# Reading a nanobody interface with acylphosphatase

The surface this nanobody covers belongs to an acylphosphatase from Alphaproteobacteria. It includes a short helix from Pro81 to Ala84, loop residues Asp80, Ala85, Ser86, Leu90 and Val93, and strand residues Trp33, Arg35, Arg37 and Val88.

Target sequence: MQAVRVRIFGQVQGVGYRQWVEVTARANGLTGWVRNRADGSVEAIFQGTVVQVQQIVADCRRGPISARVSHVESEEVSFDPALAASFVRLSTV

Starting nanobody: QVQLQESGGGLVQAGGSLRLSCAASGSDISDDIGGWYRQAPGKEREFVAAINSGGSTNYADSVKGRFTISRDNAKNTVYLQMNSLKPEDTAVYYCAVLSFSYPIRRYWGQGTQVTVSS

Backbone model:
């Protein structure tokens, strides 16, 4: 099991990014969350198998069709069993 | 800021039941993850159960089928129903809330002792 925190920069808000992340994460059995940040970026935690986590992090470089991703920051974090019940979309902060 | 107050701990015989309550104050926790952890003497604190805002739950394998986490958002309270208790369940039980405010933080209660005698 692996957990990764990502920060996605570019034209990534108002383009369906969070919905795309949520749908993709759930389809691949990942848990965690996604949110918009006030600075215009998207932030997420992904938890799951190493293969599935690495795949969604790679997919975030493209995102949904309407997004224009400039770069993705990622860091490995500790797996949190409290987040393991589902994948959720959170409010902007 | 969230303050958490546990209640319902105590001494119970093996096979018995207890219900823990965790009342939150200072902030509404309806959108946050409620959880329970425990720490036995000489051991690290371990995850017991969590419930998210949508009611989905996750349990440690050691308590699955015996413990049930629930929440009552109108009372700003998280519960842990503990059935079929065993001596190895003896620990201080901590309520926790994972708040999704910025920055994301976990808040802890002070703990309540659960002692299961044979």
């Amino acid at each position: 099991m692996q957990a990764v925190r990502v920060r996605i920069f570019g034209q990534v808000q108002g383009v369906g990014y969070r919905q795309w992340v949520e749908v993709t994460a759930r389809a691949n059995g990942l848990t965690g969350w996604v949110r918009n940040r006030a600075d215009g970026s998207v932030e997420a935690i992904f938890q799951g198998t190493v293969v599935q986590v690495q795949q969604i992090v790679a997919d975030c470089r493209r995102g949904p069709i309407s997004a224009r991703v400039s770069h993705v920051e990622s860091e490995e974090v500790s797996f949190d069993p409290a987040l393991a019940a589902s994948f959720v979309r959170l409010s902007t902060v | 800021q969230v303050q958490l107050q546990e209640s319902g701990g105590g001494l119970v015989q093996a096979g018995g039941s207890l219900r823990l309550s965790c009342a939150a104050s200072g902030s509404d926790i309806s959108d946050d993850i409620g959880g329970w952890y425990r720490q036995a003497p000489g051991k690290e604190r371990e995850f017991v159960a969590a419930i998210n805002s949508g009611g989905s739950t996750n349990y440690a394998d050691s308590v699955k089928g015996r413990f049930t986490i629930s929440r009552d958002n109108a009372k700003n309270t998280v519960y842990l129903q503990m059935n079929s208790l065993k001596p190895e369940d003896t620990a201080v039980y901590y309520c926790a809330v994972l708040s999704f405010s910025y920055p994301i933080r976990r808040y802890w209660g002070q703990g309540t002792q659960v002692t299961v005698s044979s």

Residues are numbered sequentially along each chain, not by an antibody scheme. All structures and outcomes here are computed, not measured. Every mutation is in the nanobody, and each design is compared with the working design, the best so far.

## Ile33→Met

Q: What's the predicted binding outcome of Ile33→Met in CDR1?

A: A large reduction. Both side chains rest against the target's Ala82 and Leu83, so the contacts alone don't explain it. Branched isoleucine may fit this spot better than flexible methionine.

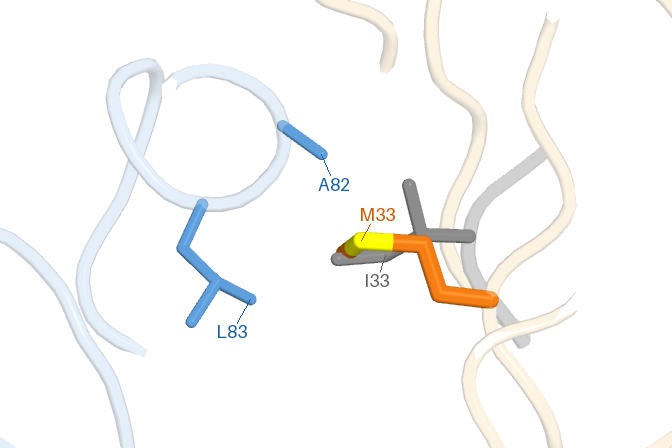
Ile33→Met beside Ala82 and Leu83, with the old side chain gray, the new one orange and target residues blue. Dashes in these pictures mark polar contacts in a single prediction; some don't hold up in repeat predictions, and the text doesn't count them.

## Ser101→Lys

Q: Is Ser101→Lys in CDR3 predicted to make the binder stickier?

A: No, about equally sticky. Neither serine nor lysine holds a steady contact with the target, so the added charge apparently goes unused. The starting sequence remains the working design.

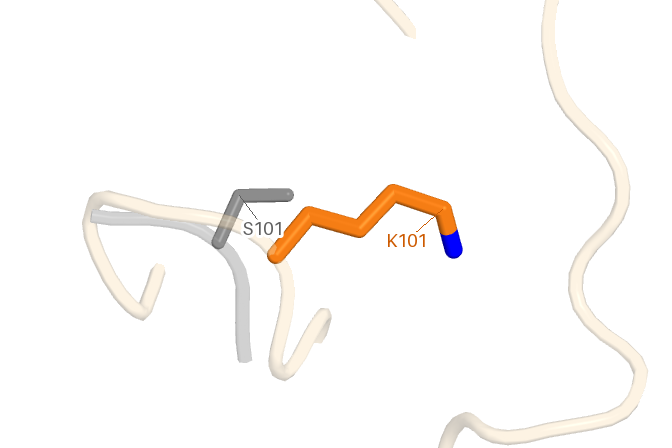
Ser101→Lys, with no target residue close enough to draw.

## Arg106→Asn

Q: What's the computed binding verdict on Arg106→Asn in CDR3?

A: Strongly unfavorable. Arginine forms a salt bridge with the target's Asp80, which short, neutral asparagine cannot reproduce. The nanobody no longer has a reliable placement, suggesting that this pairing helps anchor it.

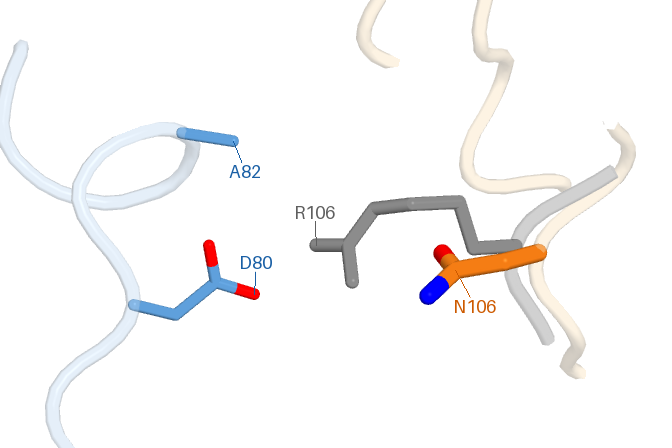
Arg106→Asn laid onto the earlier pose, near target Asp80 and Ala82.

## Ile33→Arg

Q: What binding outcome is expected from Ile33→Arg?

A: A steep drop, with no trustworthy bound structure. Isoleucine meets the target's nonpolar Ala82 and Leu83, probably poor company for a long, charged side chain.

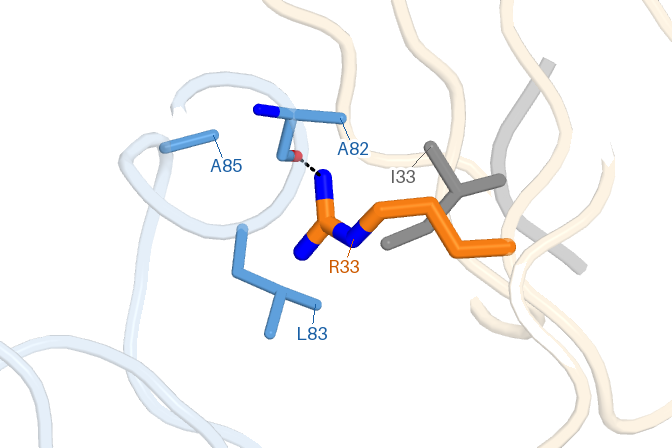
Ile33→Arg near target Ala82, Leu83 and Ala85.

## Asn58→Leu

Q: Does Asn58→Leu in CDR2 make the modelled binder stickier?

A: No, far less sticky. Asparagine hydrogen-bonds to the backbone of target Pro81 and touches Ala84. With leucine the docking becomes uncertain, leaving it unclear whether shape or polarity is responsible.

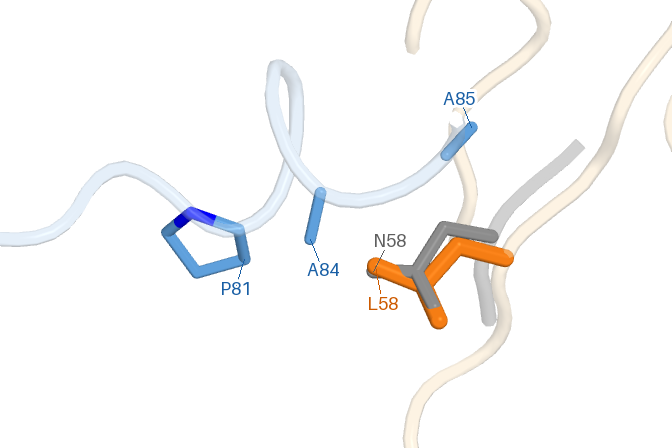
Asn58→Leu near target Pro81, Ala84 and Ala85.

## Asn58→Tyr + Arg106→Asn

Q: What's the predicted verdict on Asn58→Tyr + Arg106→Asn?

A: Unfavorable: much weaker binding, without a dependable pose. The pair replaces the partners of target Pro81 and Asp80. Arg106→Asn does comparable damage alone, so this says little about tyrosine.

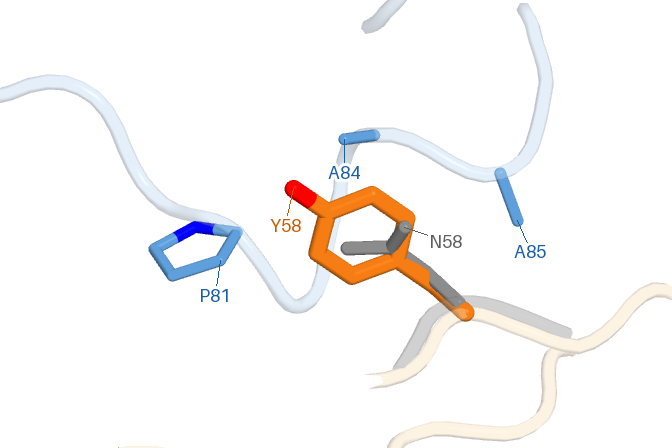
Asn58→Tyr laid onto the earlier pose, near target Pro81, Ala84 and Ala85.

## Asn52→Val + Arg106→Lys

Q: What's the computed binding outcome of Asn52→Val + Arg106→Lys?

A: A large reduction, and the complex cannot be placed with confidence. Valine's side chain cannot make the hydrogen bond from CDR2's Asn52 to target Ser86. Lysine keeps a positive charge for Asp80 but lacks arginine's forked tip. Either mutation, or both, could be responsible.

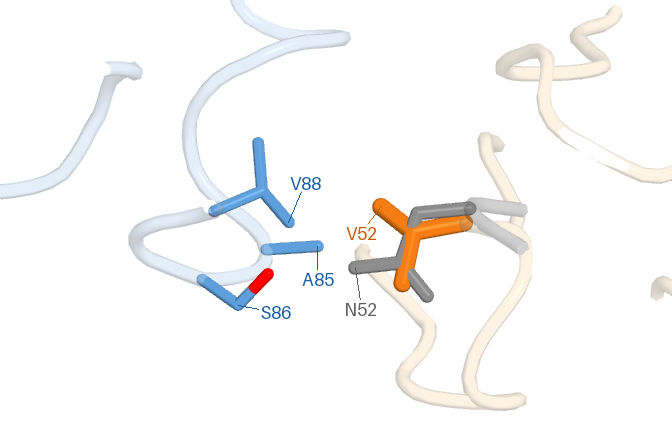
Asn52→Val near target Ala85, Ser86 and Val88.

## Ser101→Asp

Q: Should we expect Ser101→Asp to make the binder stickier?

A: No, the prediction hardly moves. Like serine, aspartate finds no lasting partner on the target. Charge of either sign seems to matter little here.

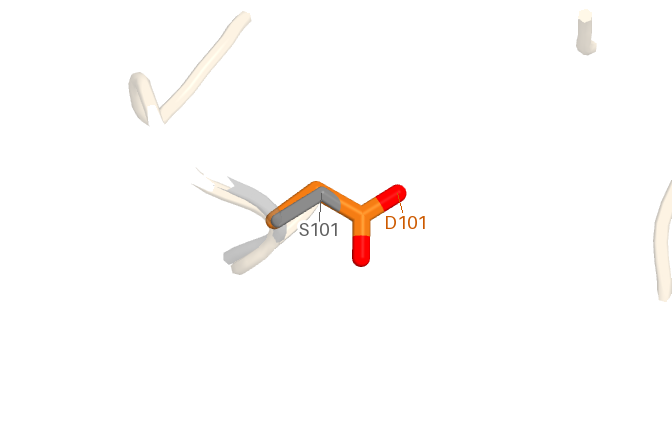
Ser101→Asp, with no target residue within drawing range.

## Ser101→Thr

Q: What's the modelled verdict on Ser101→Thr?

A: Favorable: stronger binding. Where serine had no steady contact, Thr101 makes a backbone hydrogen bond to target Arg35. Threonine's branched side chain favors extended backbones and may hold the loop in a suitable shape. This becomes the working design.

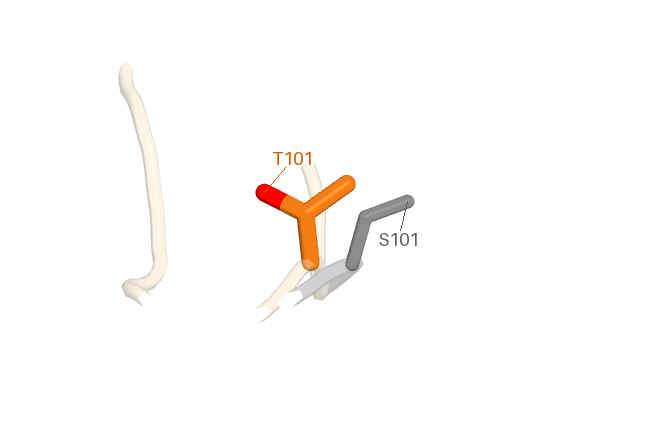
Ser101→Thr, with no target residue near enough to show.

## Ser56→Asp + Leu98→Tyr

Q: What's the predicted binding outcome of Ser56→Asp + Leu98→Tyr?

A: A large reduction. In CDR2, serine lay against target Ala85, while aspartate only grazes Ala85 and Ser86. In CDR3, tyrosine keeps leucine's contact with target Leu83. Elsewhere, the binder's Asn58 leaves Ala84 and Thr101 loses its bond to Arg35. Added bulk or charge may shift the fit, but the two effects cannot be separated.

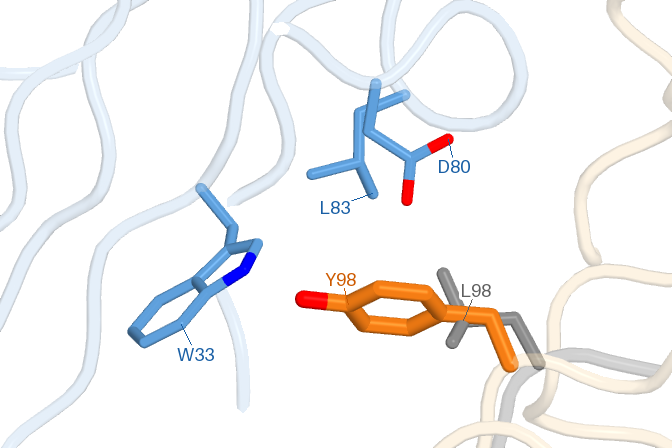
Leu98→Tyr near target Trp33, Asp80 and Leu83.

## Arg106→His

Q: Does Arg106→His make the binder stickier in the prediction?

A: No, far less sticky, with no settled pose. Histidine is shorter than arginine and mostly uncharged, so it probably cannot sustain the salt bridge to target Asp80.

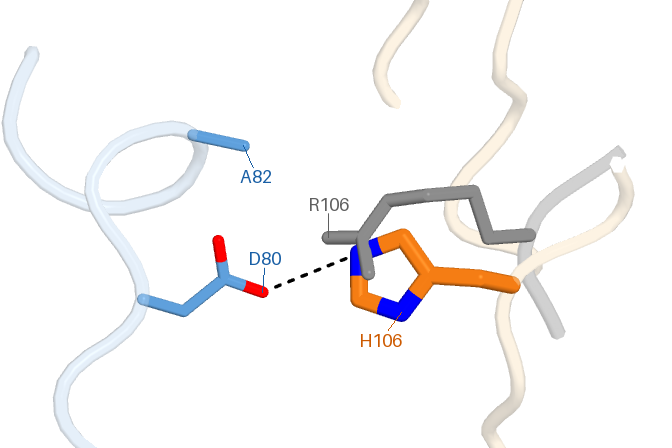
Arg106→His near target Asp80 and Ala82.

## Asn58→Tyr

Q: What's the computed verdict on Asn58→Tyr alone?

A: Indifferent: no real change in binding. Tyrosine gives up the hydrogen bond to target Pro81 but lies against Pro81, Ala84 and Ala85. That bond therefore looks dispensable when a flat ring can compensate. The working design keeps asparagine.

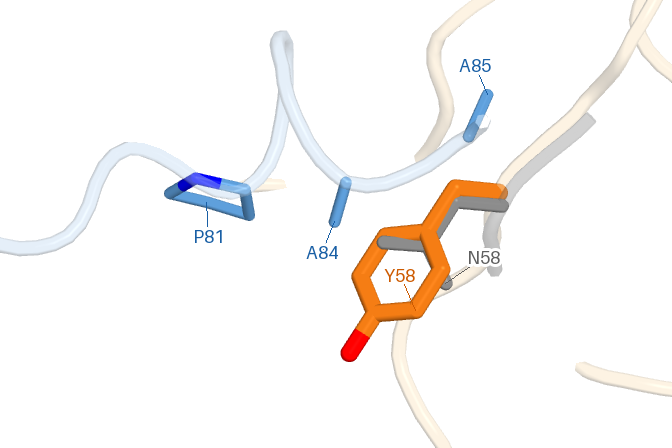
Asn58→Tyr beside target Pro81, Ala84 and Ala85.

## Phe100→Leu

Q: What binding outcome is modelled for Phe100→Leu in CDR3?

A: A reduction. Phenylalanine spans the target's Trp33, Leu83 and Leu90, whereas leucine reaches only Leu90. The binder also loses the bond from Thr101 to Arg35 and the contact from Tyr102 to Arg37. The ring seems to fill this hydrophobic patch and support the neighboring loop residues.

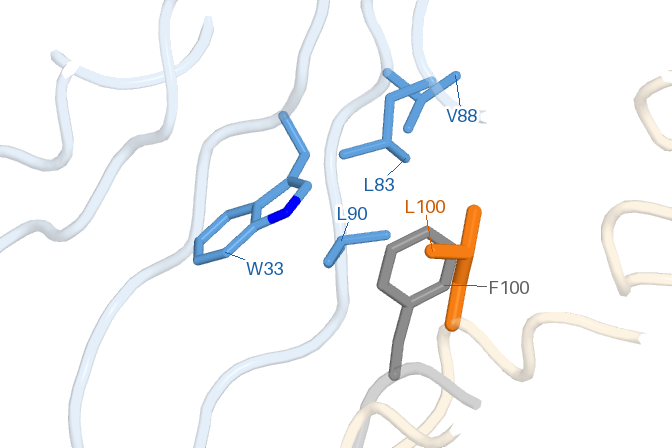
Phe100→Leu among target Trp33, Leu83, Val88 and Leu90.

## Ala50→Asp + Asn58→Lys

Q: Is Ala50→Asp + Asn58→Lys expected to make the binder stickier?

A: No, much less sticky, and no convincing complex emerges. CDR2's Ala50 sat against target Ala82, and Asn58 met Pro81, Ala84 and Ala85. Two charges facing this largely nonpolar stretch may be costly, though neither is tested alone.

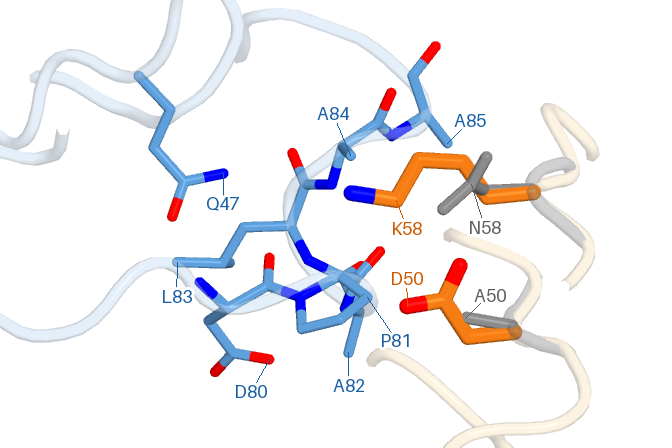
Ala50→Asp + Asn58→Lys laid onto the earlier pose, near the target stretch from Asp80 to Ala85.

## Phe100→Tyr

Q: What's the predicted verdict on Phe100→Tyr?

A: Unfavorable: much weaker binding. Tyrosine still touches target Trp33, Leu83 and Leu90 and makes a backbone hydrogen bond to Arg35, so the contacts don't account for the loss. Its hydroxyl may be crowded or buried without a partner.

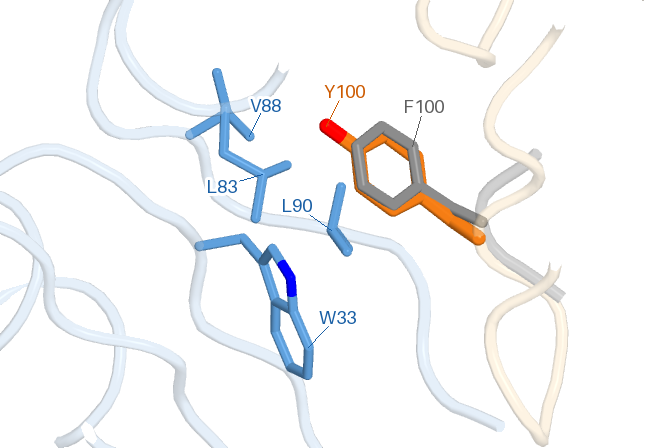
Phe100→Tyr among target Trp33, Leu83, Val88 and Leu90.

## Ala50→Phe

Q: What's the computed binding outcome of Ala50→Phe?

A: A sharp decline, leaving the binding position in doubt. Alanine's methyl group meets target Ala82 directly, and there is probably no room for a ring, however hydrophobic.

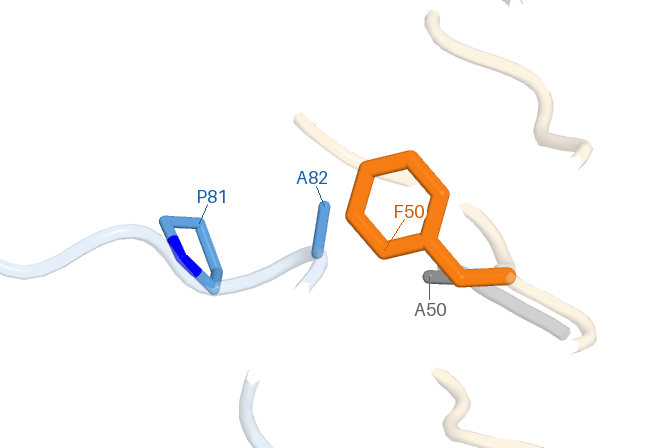
Ala50→Phe near target Pro81 and Ala82.

## Thr101→Asn

Q: Does Thr101→Asn make the modelled binder stickier?

A: No, less sticky. The backbone hydrogen bond to target Arg35 disappears and nothing steady replaces it. Like serine, lysine and aspartate, asparagine lacks threonine's branch next to the backbone, which fits a role in shaping the loop.

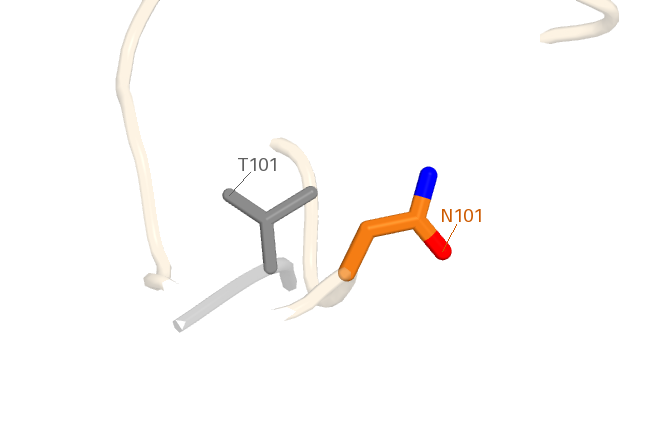
Thr101→Asn, with no target residue close enough to appear.

## Thr57→Ser

Q: What's the expected verdict on Thr57→Ser in CDR2?

A: Indifferent: binding stays about level. Both residues only brush target Ala85. The binder's Ser56 loses its contact with Ala85 at no evident cost, suggesting that this edge contributes little. Thr57 stays.

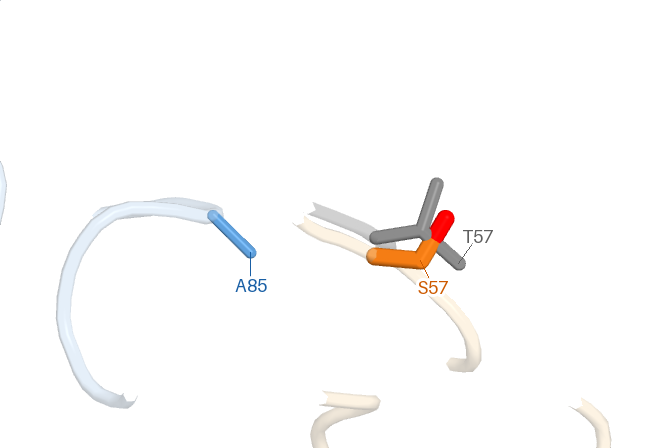
Thr57→Ser beside target Ala85.

## Ser56→Arg + Tyr102→Val

Q: What's the predicted binding outcome of Ser56→Arg + Tyr102→Val?

A: An improvement. Arginine only skims target Ala85, where serine sat closer, and CDR3's Val102 keeps tyrosine's contacts with target Arg37 and Val93. These contacts don't explain the gain, and neither mutation can be credited alone. Both enter the working design.

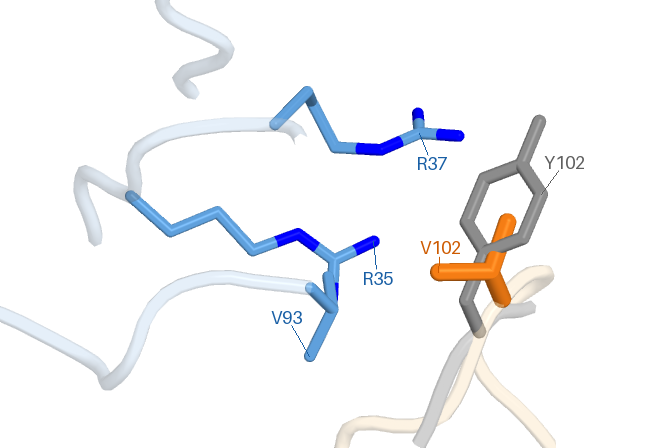
Tyr102→Val near target Arg35, Arg37 and Val93.

## The resulting nanobody

The best design carries Ser56→Arg + Ser101→Thr + Tyr102→Val. It is predicted to bind far better than the starting nanobody, with a confidently modelled interface.

Final sequence: QVQLQESGGGLVQAGGSLRLSCAASGSDISDDIGGWYRQAPGKEREFVAAINSGGRTNYADSVKGRFTISRDNAKNTVYLQMNSLKPEDTAVYYCAVLSFTVPIRRYWGQGTQVTVSS

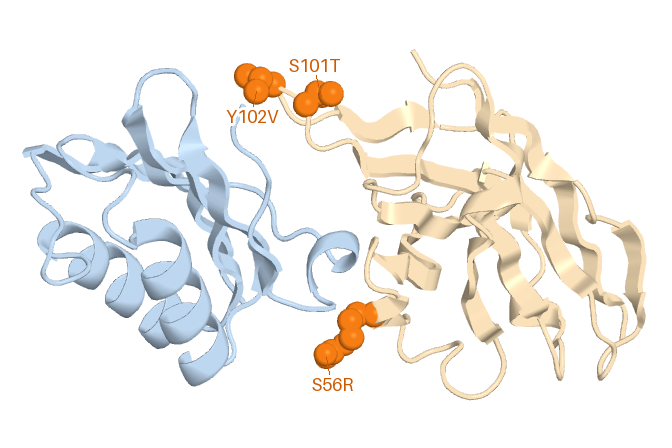
The final complex, with the target pale blue, the binder pale orange and side chains that differ from the start as orange spheres.

## What this target wants

Around the target's helix, the predictions favor a close nonpolar fit: the binder's Ile33, small Ala50 and framework Phe47 against Ala82, and Leu98 against Leu83. Binder position 58 accepts asparagine or tyrosine over Pro81, Ala84 and Ala85.

They also favor arginine at binder position 106 for the salt bridge to Asp80, and phenylalanine at 100 for the patch of Trp33, Leu83 and Leu90. Threonine is preferred at 101, where it makes a backbone bond to Arg35. The binder's Asn52 bonds to Ser86 and its Ile104 rests on Trp33, though neither is tested alone. Arg56 and Val102 are supported only as a pair.

The predictions argue against replacing the binder's Arg106, putting methionine or arginine at 33, adding bulk at 50, using leucine at 58, or swapping Phe100 for leucine or tyrosine. Even a mutation that keeps the same contacts can sharply weaken predicted binding.